User: How does a small helical binder grip exposed hydrophobic side chains surrounded by charges of both signs? The target is a DUF3168 domain-containing protein from Rhizorhabdus, and the binder is a 79-residue minibinder.

Target: MEEWLRAKMLASAGITAIAGNHVDWGLRPAGDQMPGIGLTVISNPLARRMTGKPTWRDARVQADCWATTPGEAIRLGRAIEDQFEGLRETVDGKKYRVFVIDADGKTEPDAARIAHRAQVDLRISYQV

Starting binder: QSAIERIKAALGLSDRKWSDIMEAAVDKEHGDENGIFYDVALKYVEEALKAAEELQKKENSDTIKRAKKRLEVLKKALQ

Co-folded model of the target and the binder:
């Protein structure tokens, strides 16, 4: 799932027009990665549904859209939403389905980095 | 406060109830389990769409328009 999500973002013309190749899991590197996207798995429960059917995961992923202006951070978040809202995709026989749980609202300043952050929350259902 | 959080507040929907709606949409995508809850989840999404329409009348913004689109995707997944 993680490799698929990052690769899909990097293949998106709308996302890369703003963030370039600055799409990373975990910590956002300092300095020269704005605008950029930090990805975090908030939850990905195992064995939540013991039904005997093929194993499916239902991950919640938070995308942090960093920029030097609030408007650019929001536009980056909207580019993610445009790419992923309702997406269905099969890659190497594995099915992916994405719902955007929440997007935009407000940016949060980060005094340490002189930056703004907009959050996009994704729910990603995928075959293991 | 995002548009989805405003809609949840207007309907008195908890985070747990909202999570249950999302789980129902995922379950329907994967198979035929628990069909009875799909109708309940669909009704909640329809109520959320009505609340979004009212917010749009007060505040004609892209934020609310996008929240409506997200809710329509959920509605379709539950049908």
């Amino acid at each position: 799932m993680e490799e698929w999500l990052r690769a899909k973002m990097l293949a998106s013309a709308g996302i890369t027009a703003i963030a370039g190749n600055h799409v990373d899991w975990g910590l956002r590197p300092a300095g020269d990665q704005m605008p950029g996207i930090g990805l975090t798995v908030i939850s990905n429960p195992l064995a939540r549904r013991m039904t005997g059917k093929p194993t499916w995961r239902d991950a919640r992923v938070q995308a942090d859209c960093w920029a030097t202006t609030p408007g650019e951070a929001i536009r980056l978040g909207r580019a993610i939403e445009d790419q992923f809202e309702g997406l269905r995709e099969t890659v190497d026989g594995k099915k992916y389905r994405v719902f955007v749980i929440d997007a935009d609202g407000k940016t949060e300043p980060d005094a340490a980095r002189i930056a703004h952050r907009a959050q996009v929350d994704l729910r990603i259902s995928y075959q293991v | 406060q995002s548009a989805i959080e405003r809609i949840k507040a207007a309907l008195g929907l908890s985070d747990r109830k909202w999570s249950d709606i999302m789980e129902a949409a995922v379950d329907k995508e994967h198979g035929d389990e628990n069909g009875i809850f799909y109708d309940v989840a669909l009704k909640y999404v329809e109520e959320a769409l009505k609340a979004a329409e009212e917010l749009q009348k007060k505040e004609n913004s892209d934020t609310i328009k996008r929240a409506k689109k997200r809710l329509e995707v959920l509605k379709k997944a539950l049908q």

Model: It has to cover the nonpolar surface while giving nearby charges suitable partners. Binder helices 2 and 4 begin against the target's strand residues F99 and I101, with helix 4 also meeting the target's helical R78, E81 and D82. All structures and outcomes here are computed, not measured. Each design is compared with the incumbent, the best binder so far.

User: Is binding lower or higher after the substitution A25L?

Model: Lower, by prediction. Binder A25, in helix 2, only grazes target F99, and with leucine no reliable binding pose emerges. There may be too little room for the larger side chain.

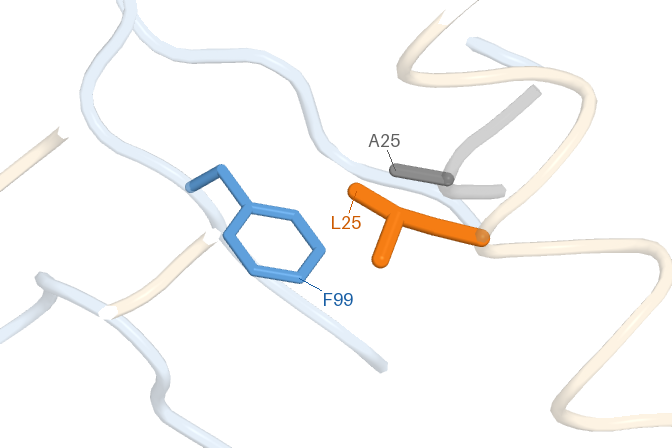
A25L beside target F99, with the old side chain in gray, the new one in orange and target residues in blue. Only one of the repeated predictions is pictured each time, with dashes for its possible hydrogen bonds; only those that persist from model to model count as bonds in the text.

User: How does H30Q affect the thermodynamic favourability of binding?

Model: It is predicted to be essentially unaffected. Like histidine, glutamine at this helix 2 position rests against target W56 and hydrogen-bonds to target S125, so it appears to do the same job. The incumbent stays.

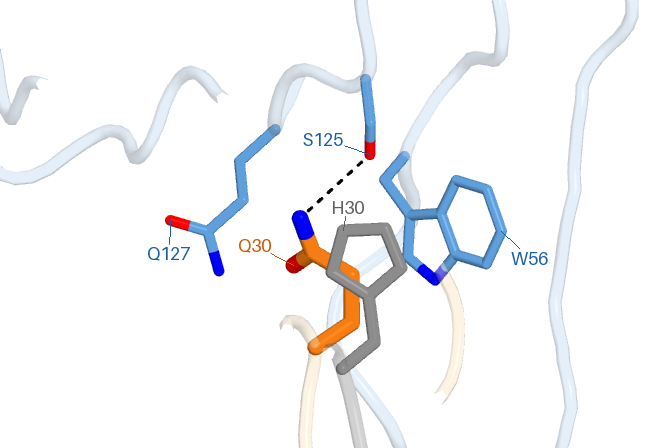
H30Q with target W56, S125 and Q127.

User: Give me a call on A25L, V26N, R66H and V73R together: keep, cut or indifferent?

Model: Cut; predicted binding worsens, and the pose is uncertain. Binder V26 and V73 both help cover target F99, and polar replacements presumably suit that ring poorly. Histidine is also a weak stand-in for binder R66, which pairs with target E81 and D82. The blame cannot be divided, especially as A25L already hurts alone.

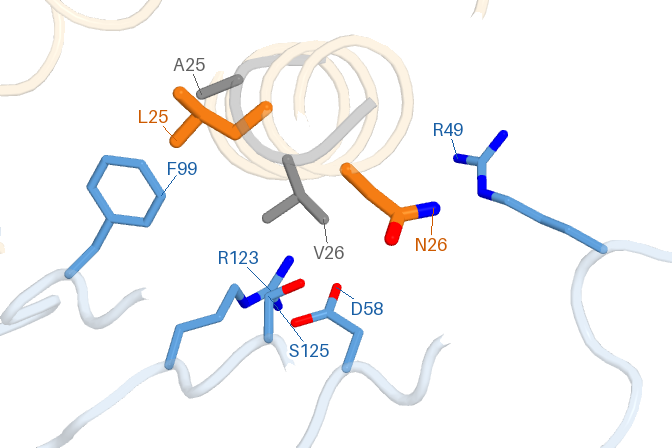
V26N and A25L, laid onto the earlier pose, with target R49, D58, F99, R123 and S125.

User: Is binding lower or higher after V73M?

Model: Predicted binding is lower. The valine, in helix 4, sits against target E85 and F99, while the methionine design has no dependable placement. Both are hydrophobic, which suggests that a compact shape matters here.

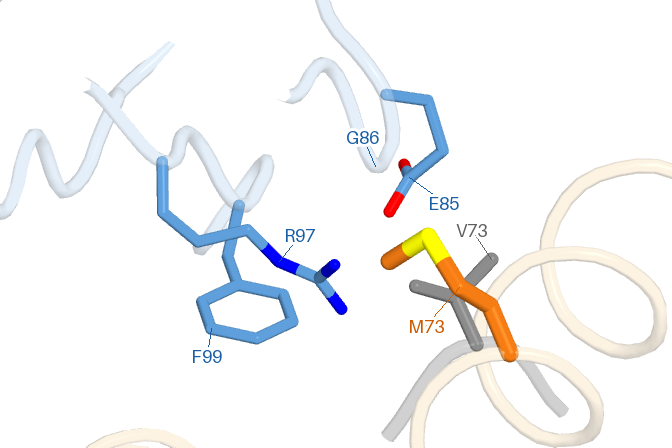
V73M with target E85, G86, R97 and F99.

User: What do S2A and D62N together do to favourability?

Model: It goes down in the prediction, and the binder's position becomes unclear. Alanine cannot make the side-chain hydrogen bond that serine can offer target D102 from the binder's N-terminal loop. Asparagine removes a negative charge from helix 4 at the fringe of target R78. Either could matter.

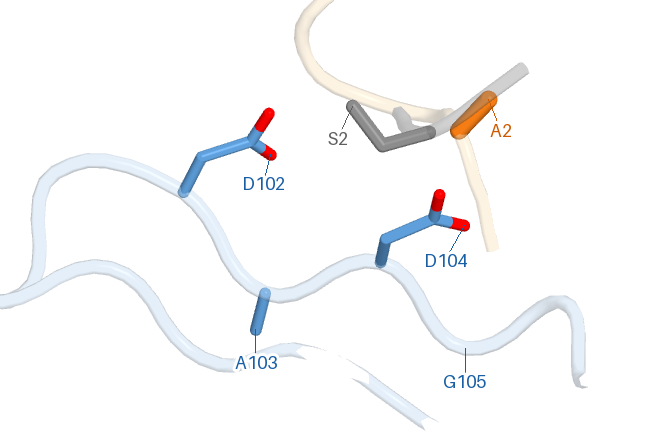
S2A with target D102, A103, D104 and G105.

User: Keep, cut or indifferent on E23D with K69R?

Model: Keep; predicted binding improves, making this the incumbent. In binder helix 2, the shorter D23 trades the glutamate's salt bridges to target R48 and R49 for one to R123, which binder V26 now touches too. In helix 4, K69 has no lasting partner, whereas R69 pairs with target D82 and E85. Arginine's broad charged group plausibly suits that acidic patch, but neither substitution is isolated.

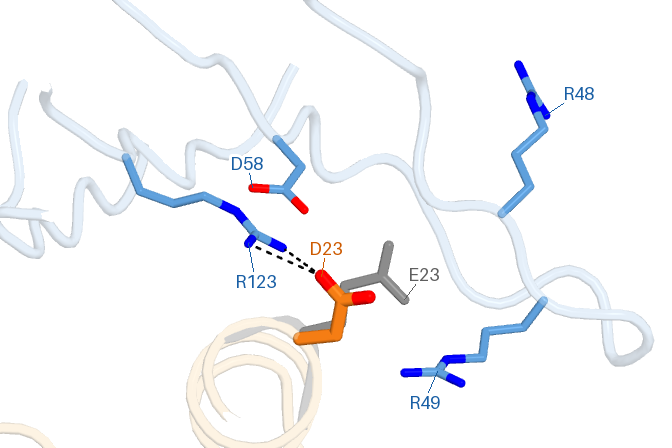
E23D with target R48, R49, D58 and R123.

User: Does V26I leave binding lower or higher?

Model: Neither; it is predicted to be essentially the same. Isoleucine lies against target F99 and R123 just as valine does. A hydrogen bond appears between binder S19 and target R60 without evident benefit, so valine stays.

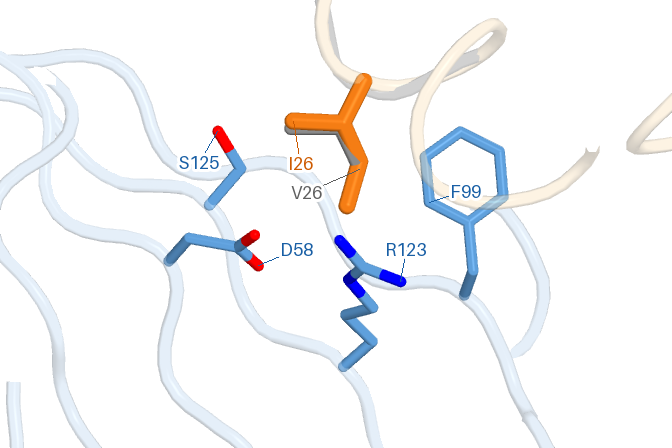
V26I with target D58, F99, R123 and S125.

User: How does A25L affect favourability in this incumbent?

Model: Computed favourability falls. Leucine touches target F99, as alanine now does, but the binder shifts. Binder V26 leaves target F99 and R123, and binder D23 loses its salt bridge to R123. Despite new contacts elsewhere, the extra bulk seems to lever helix 2 out of place.

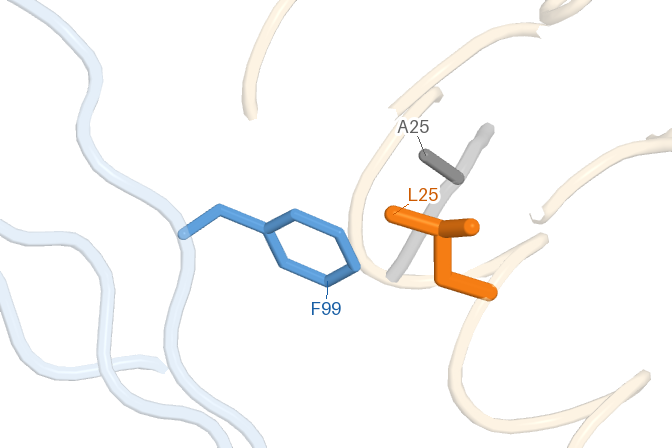
A25L beside target F99.

User: What is your call on A25L with H30M?

Model: Cut; modelled binding worsens. Binder M30 keeps the contact with target W56 but lacks histidine's hydrogen bond to S125. L25 still meets target F99, yet the pose moves and binder D23 and V26 lose the same partners as with A25L alone. That points toward the leucine, though it does not settle methionine's part.

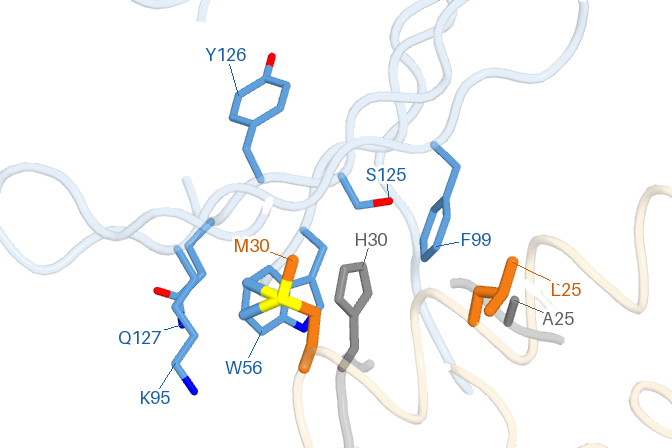
H30M and A25L with target W56, K95, F99, S125, Y126 and Q127.

User: Is binding lower or higher after R70L?

Model: Much lower in the prediction, with no trustworthy pose. From helix 4, binder R70 forms salt bridges with target E81 and D102 and lies along E85 and V100. Leucine offers nonpolar surface but neither the reach nor the charge, probably leaving those acids poorly partnered.

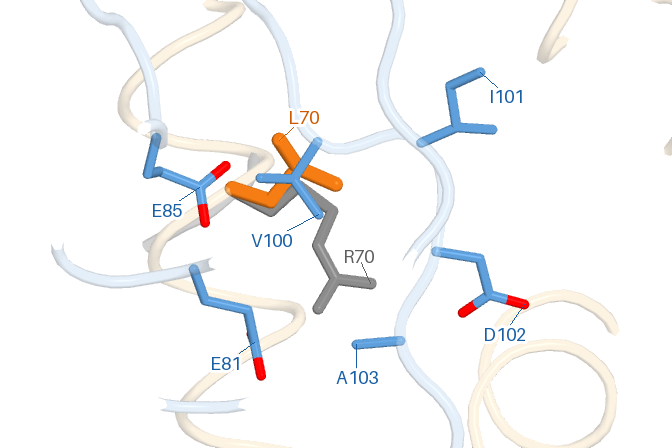
R70L, laid onto the earlier pose, with target E81, E85, V100, I101, D102 and A103.

User: How is favourability affected by M22D?

Model: It is predicted to drop sharply, and no convincing arrangement is found. Binder M22, in helix 2, covers target F99, I101 and R123. Aspartate might attract the arginine, but stripping water from a carboxylate beside hydrophobic side chains likely costs much more.

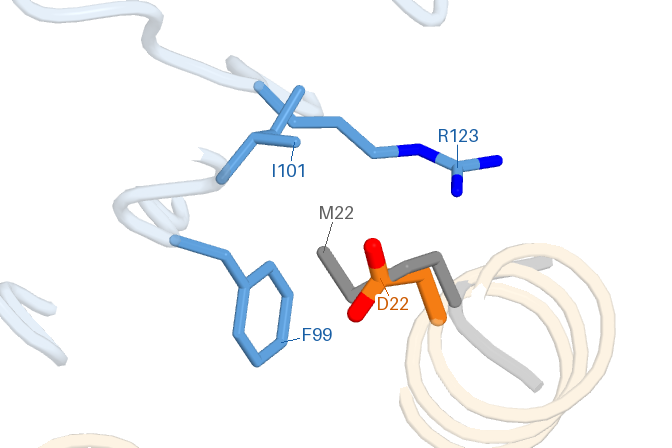
M22D with target F99, I101 and R123.

User: Keep, cut or indifferent on E29L with R69T?

Model: Cut; expected binding worsens. Binder L29, in helix 2, touches target R97 and F99 but gives up glutamate's salt bridges to R88 and R97. Binder T69 merely brushes target E85, where arginine pairs with both D82 and E85. Binder R66 and R70 also lose their bridges to target E81 and D102, respectively. The added nonpolar contact apparently cannot repay the lost charge pairing.

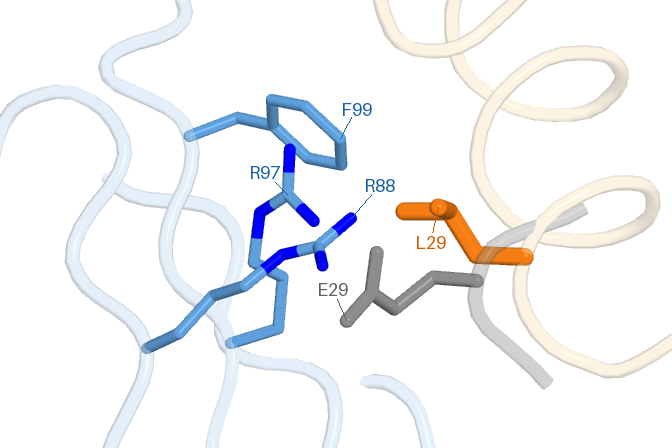
E29L with target R88, R97 and F99.

User: Is binding lower or higher with H30M alone?

Model: Higher, as modelled, and this becomes the incumbent. Methionine forgoes the hydrogen bond to target S125 but nestles among W56, K95, R97, S125 and Y126. Binder V26 also reaches target W56, and binder E29 gains a backbone hydrogen bond with target K95, although binder R70 parts from target D102. A flexible nonpolar chain seems to fill this spot better than histidine or glutamine, provided position 25 stays small.

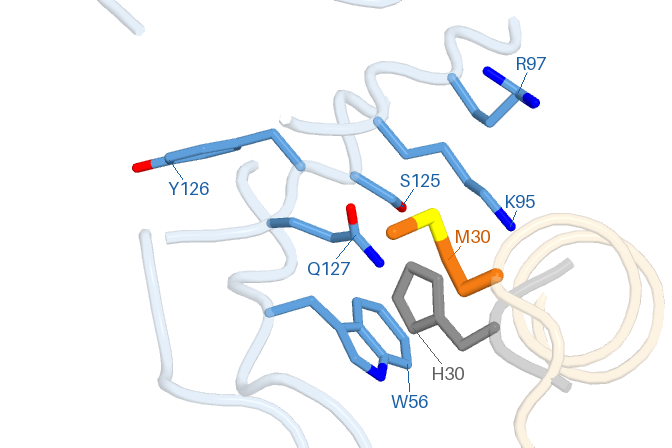
H30M with target W56, K95, R97, S125, Y126 and Q127.

User: What does E33F do to favourability?

Model: Predicted favourability hardly moves. Binder E33, in a loop, only skims target M50, and phenylalanine finds no consistent partner. With apparently nothing for the ring to bury against, the incumbent stands.

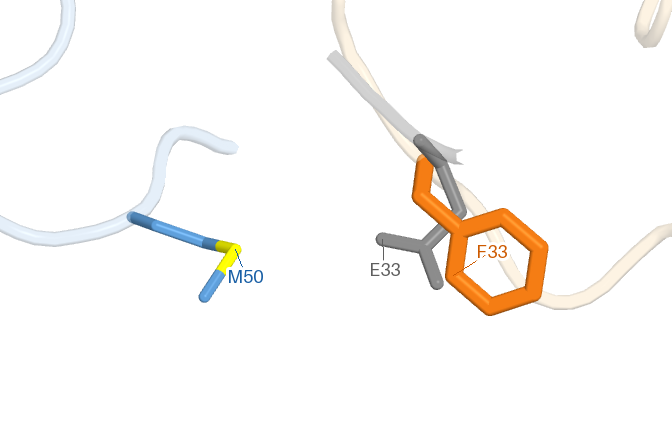
E33F near target M50.

User: Your call on R69A with R70H?

Model: Cut; predicted binding worsens greatly. Binder A69 loses the salt bridges to target D82 and E85. Binder H70 still touches target V100, but has only hydrogen bonds to E81 and E85 where arginine has salt bridges. Across the interface, binder M22 slips off target F99. Removing positive charge from this acidic patch is the likely cause, with each substitution's share unknown.

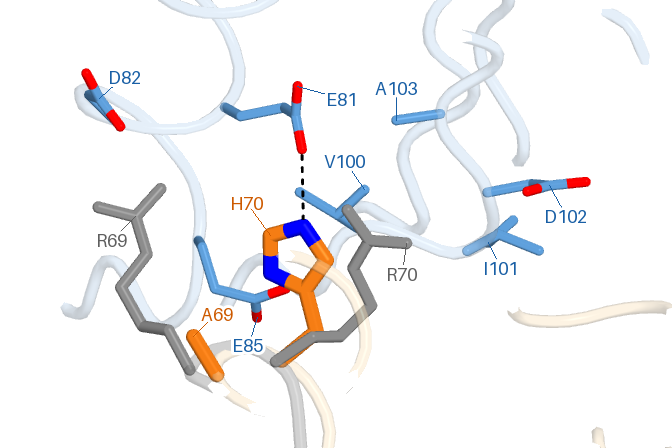
R70H and R69A with target E81, D82, E85, V100, I101, D102 and A103.

User: Does T63D make binding lower or higher?

Model: Higher by prediction, so it is carried forward. The threonine, early in helix 4, is only marginally in touch with target R78, and aspartate has no persistent contact, so direct contacts do not explain the gain. Longer-range attraction to R78 or a steadier start to the helix could contribute. Elsewhere, binder V73 and K76 come to rest on target G86 and R88, respectively.

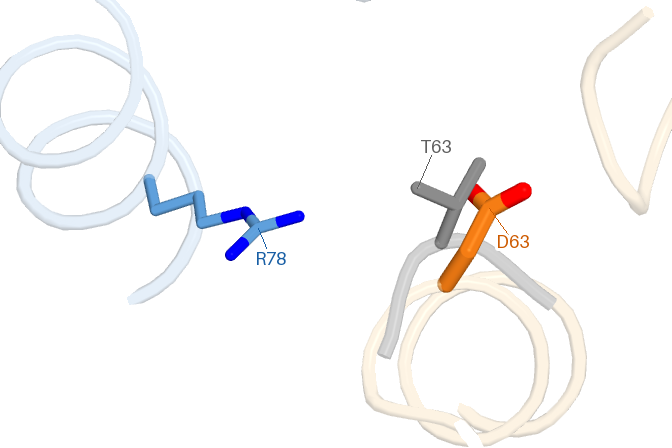
T63D near target R78.

User: How do I4S and A25L together affect favourability?

Model: It falls steeply in the prediction. In helix 1, where isoleucine has no regular partner, binder S4 hydrogen-bonds to the backbone of target A103 and touches D104. L25 stays on target F99, but binder M22, D23 and V26 lose target I101, R123 and F99, respectively. This resembles the earlier disruption by A25L, although serine's effect is not separated.

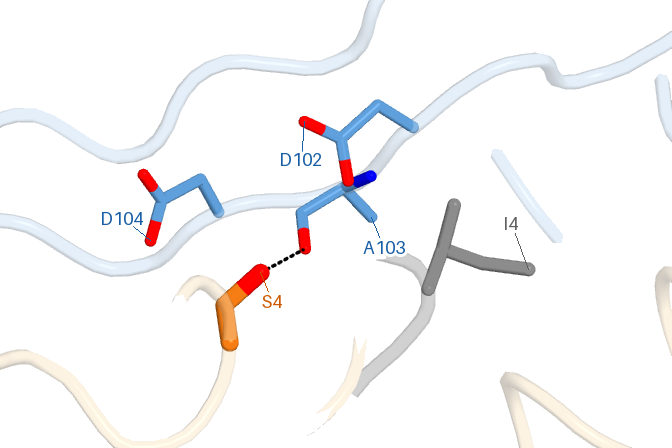
I4S, with the old binder laid onto the new pose, beside target D102, A103 and D104.

User: Keep, cut or indifferent on I4S, M22I, S61T and A77V together?

Model: Keep; predicted binding improves, giving a new incumbent. Binder S4 now hydrogen-bonds to target D102 and touches D104, and binder K8 pairs with D102. Binder I22 remains a hydrophobic cover for target I101 and R123, while binder W18 gains contact with I101 and a hydrogen bond to its backbone. Binder V77, in helix 4, meets target F99 with more nonpolar surface than alanine offers. Loop position 61 stays clear of the target as either serine or threonine. No single substitution can take the credit.

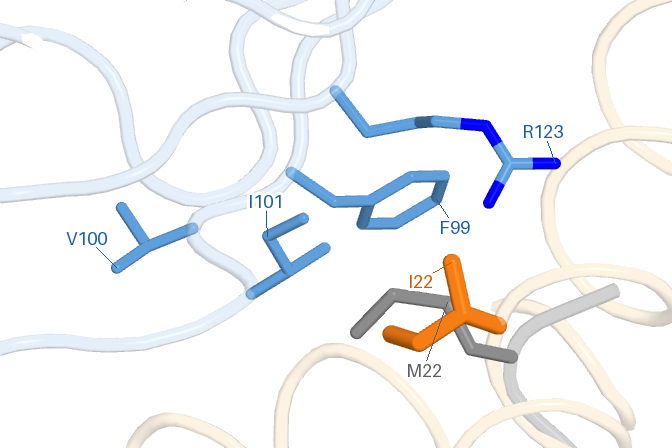
M22I with target F99, V100, I101 and R123.

User: Which design is best overall, and what does this target want from a binder?

Model: The best carries I4S, M22I, E23D, H30M, S61T, T63D, K69R and A77V. It has a confidently modelled interface and is predicted to bind far better than the start.

Final binder: QSASERIKAALGLSDRKWSDIIDAAVDKEMGDENGIFYDVALKYVEEALKAAEELQKKENTDDIKRAKRRLEVLKKVLQ

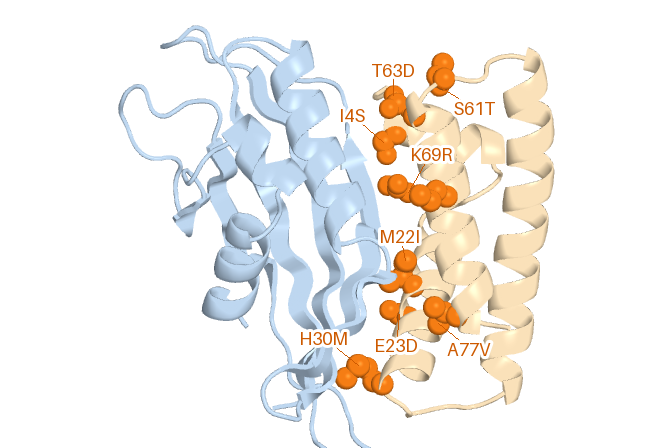
The final complex, with the target in pale blue, the binder in pale orange and side chains that differ from the start as orange spheres.

The predictions favor a closely fitted hydrophobic center. Binder A25, V26, V73, L74 and V77 surround target F99, while W18 and I22 cover target I101. Binder position 25 does best small, 26 accepts valine or isoleucine, and 30 prefers methionine beside target W56.

Around that center, they favor matched charges. Binder arginines at 66, 69 and 70 face the target's E81, D82 and E85, with R70 the best supported individually. Binder D23 pairs with target R123, E29 with R88 and R97, and D62 and D63, in the final complex, with R78. Binder S2, S4 and K8 offer polar partners to target D102 and D104, though their separate value is untested.

They argue against leucine at binder position 25, methionine at 73, aspartate at 22, and stripping the charges that face the target's acidic patch. Added hydrophobic bulk appears to help only where the target has room for it and a surface to meet it.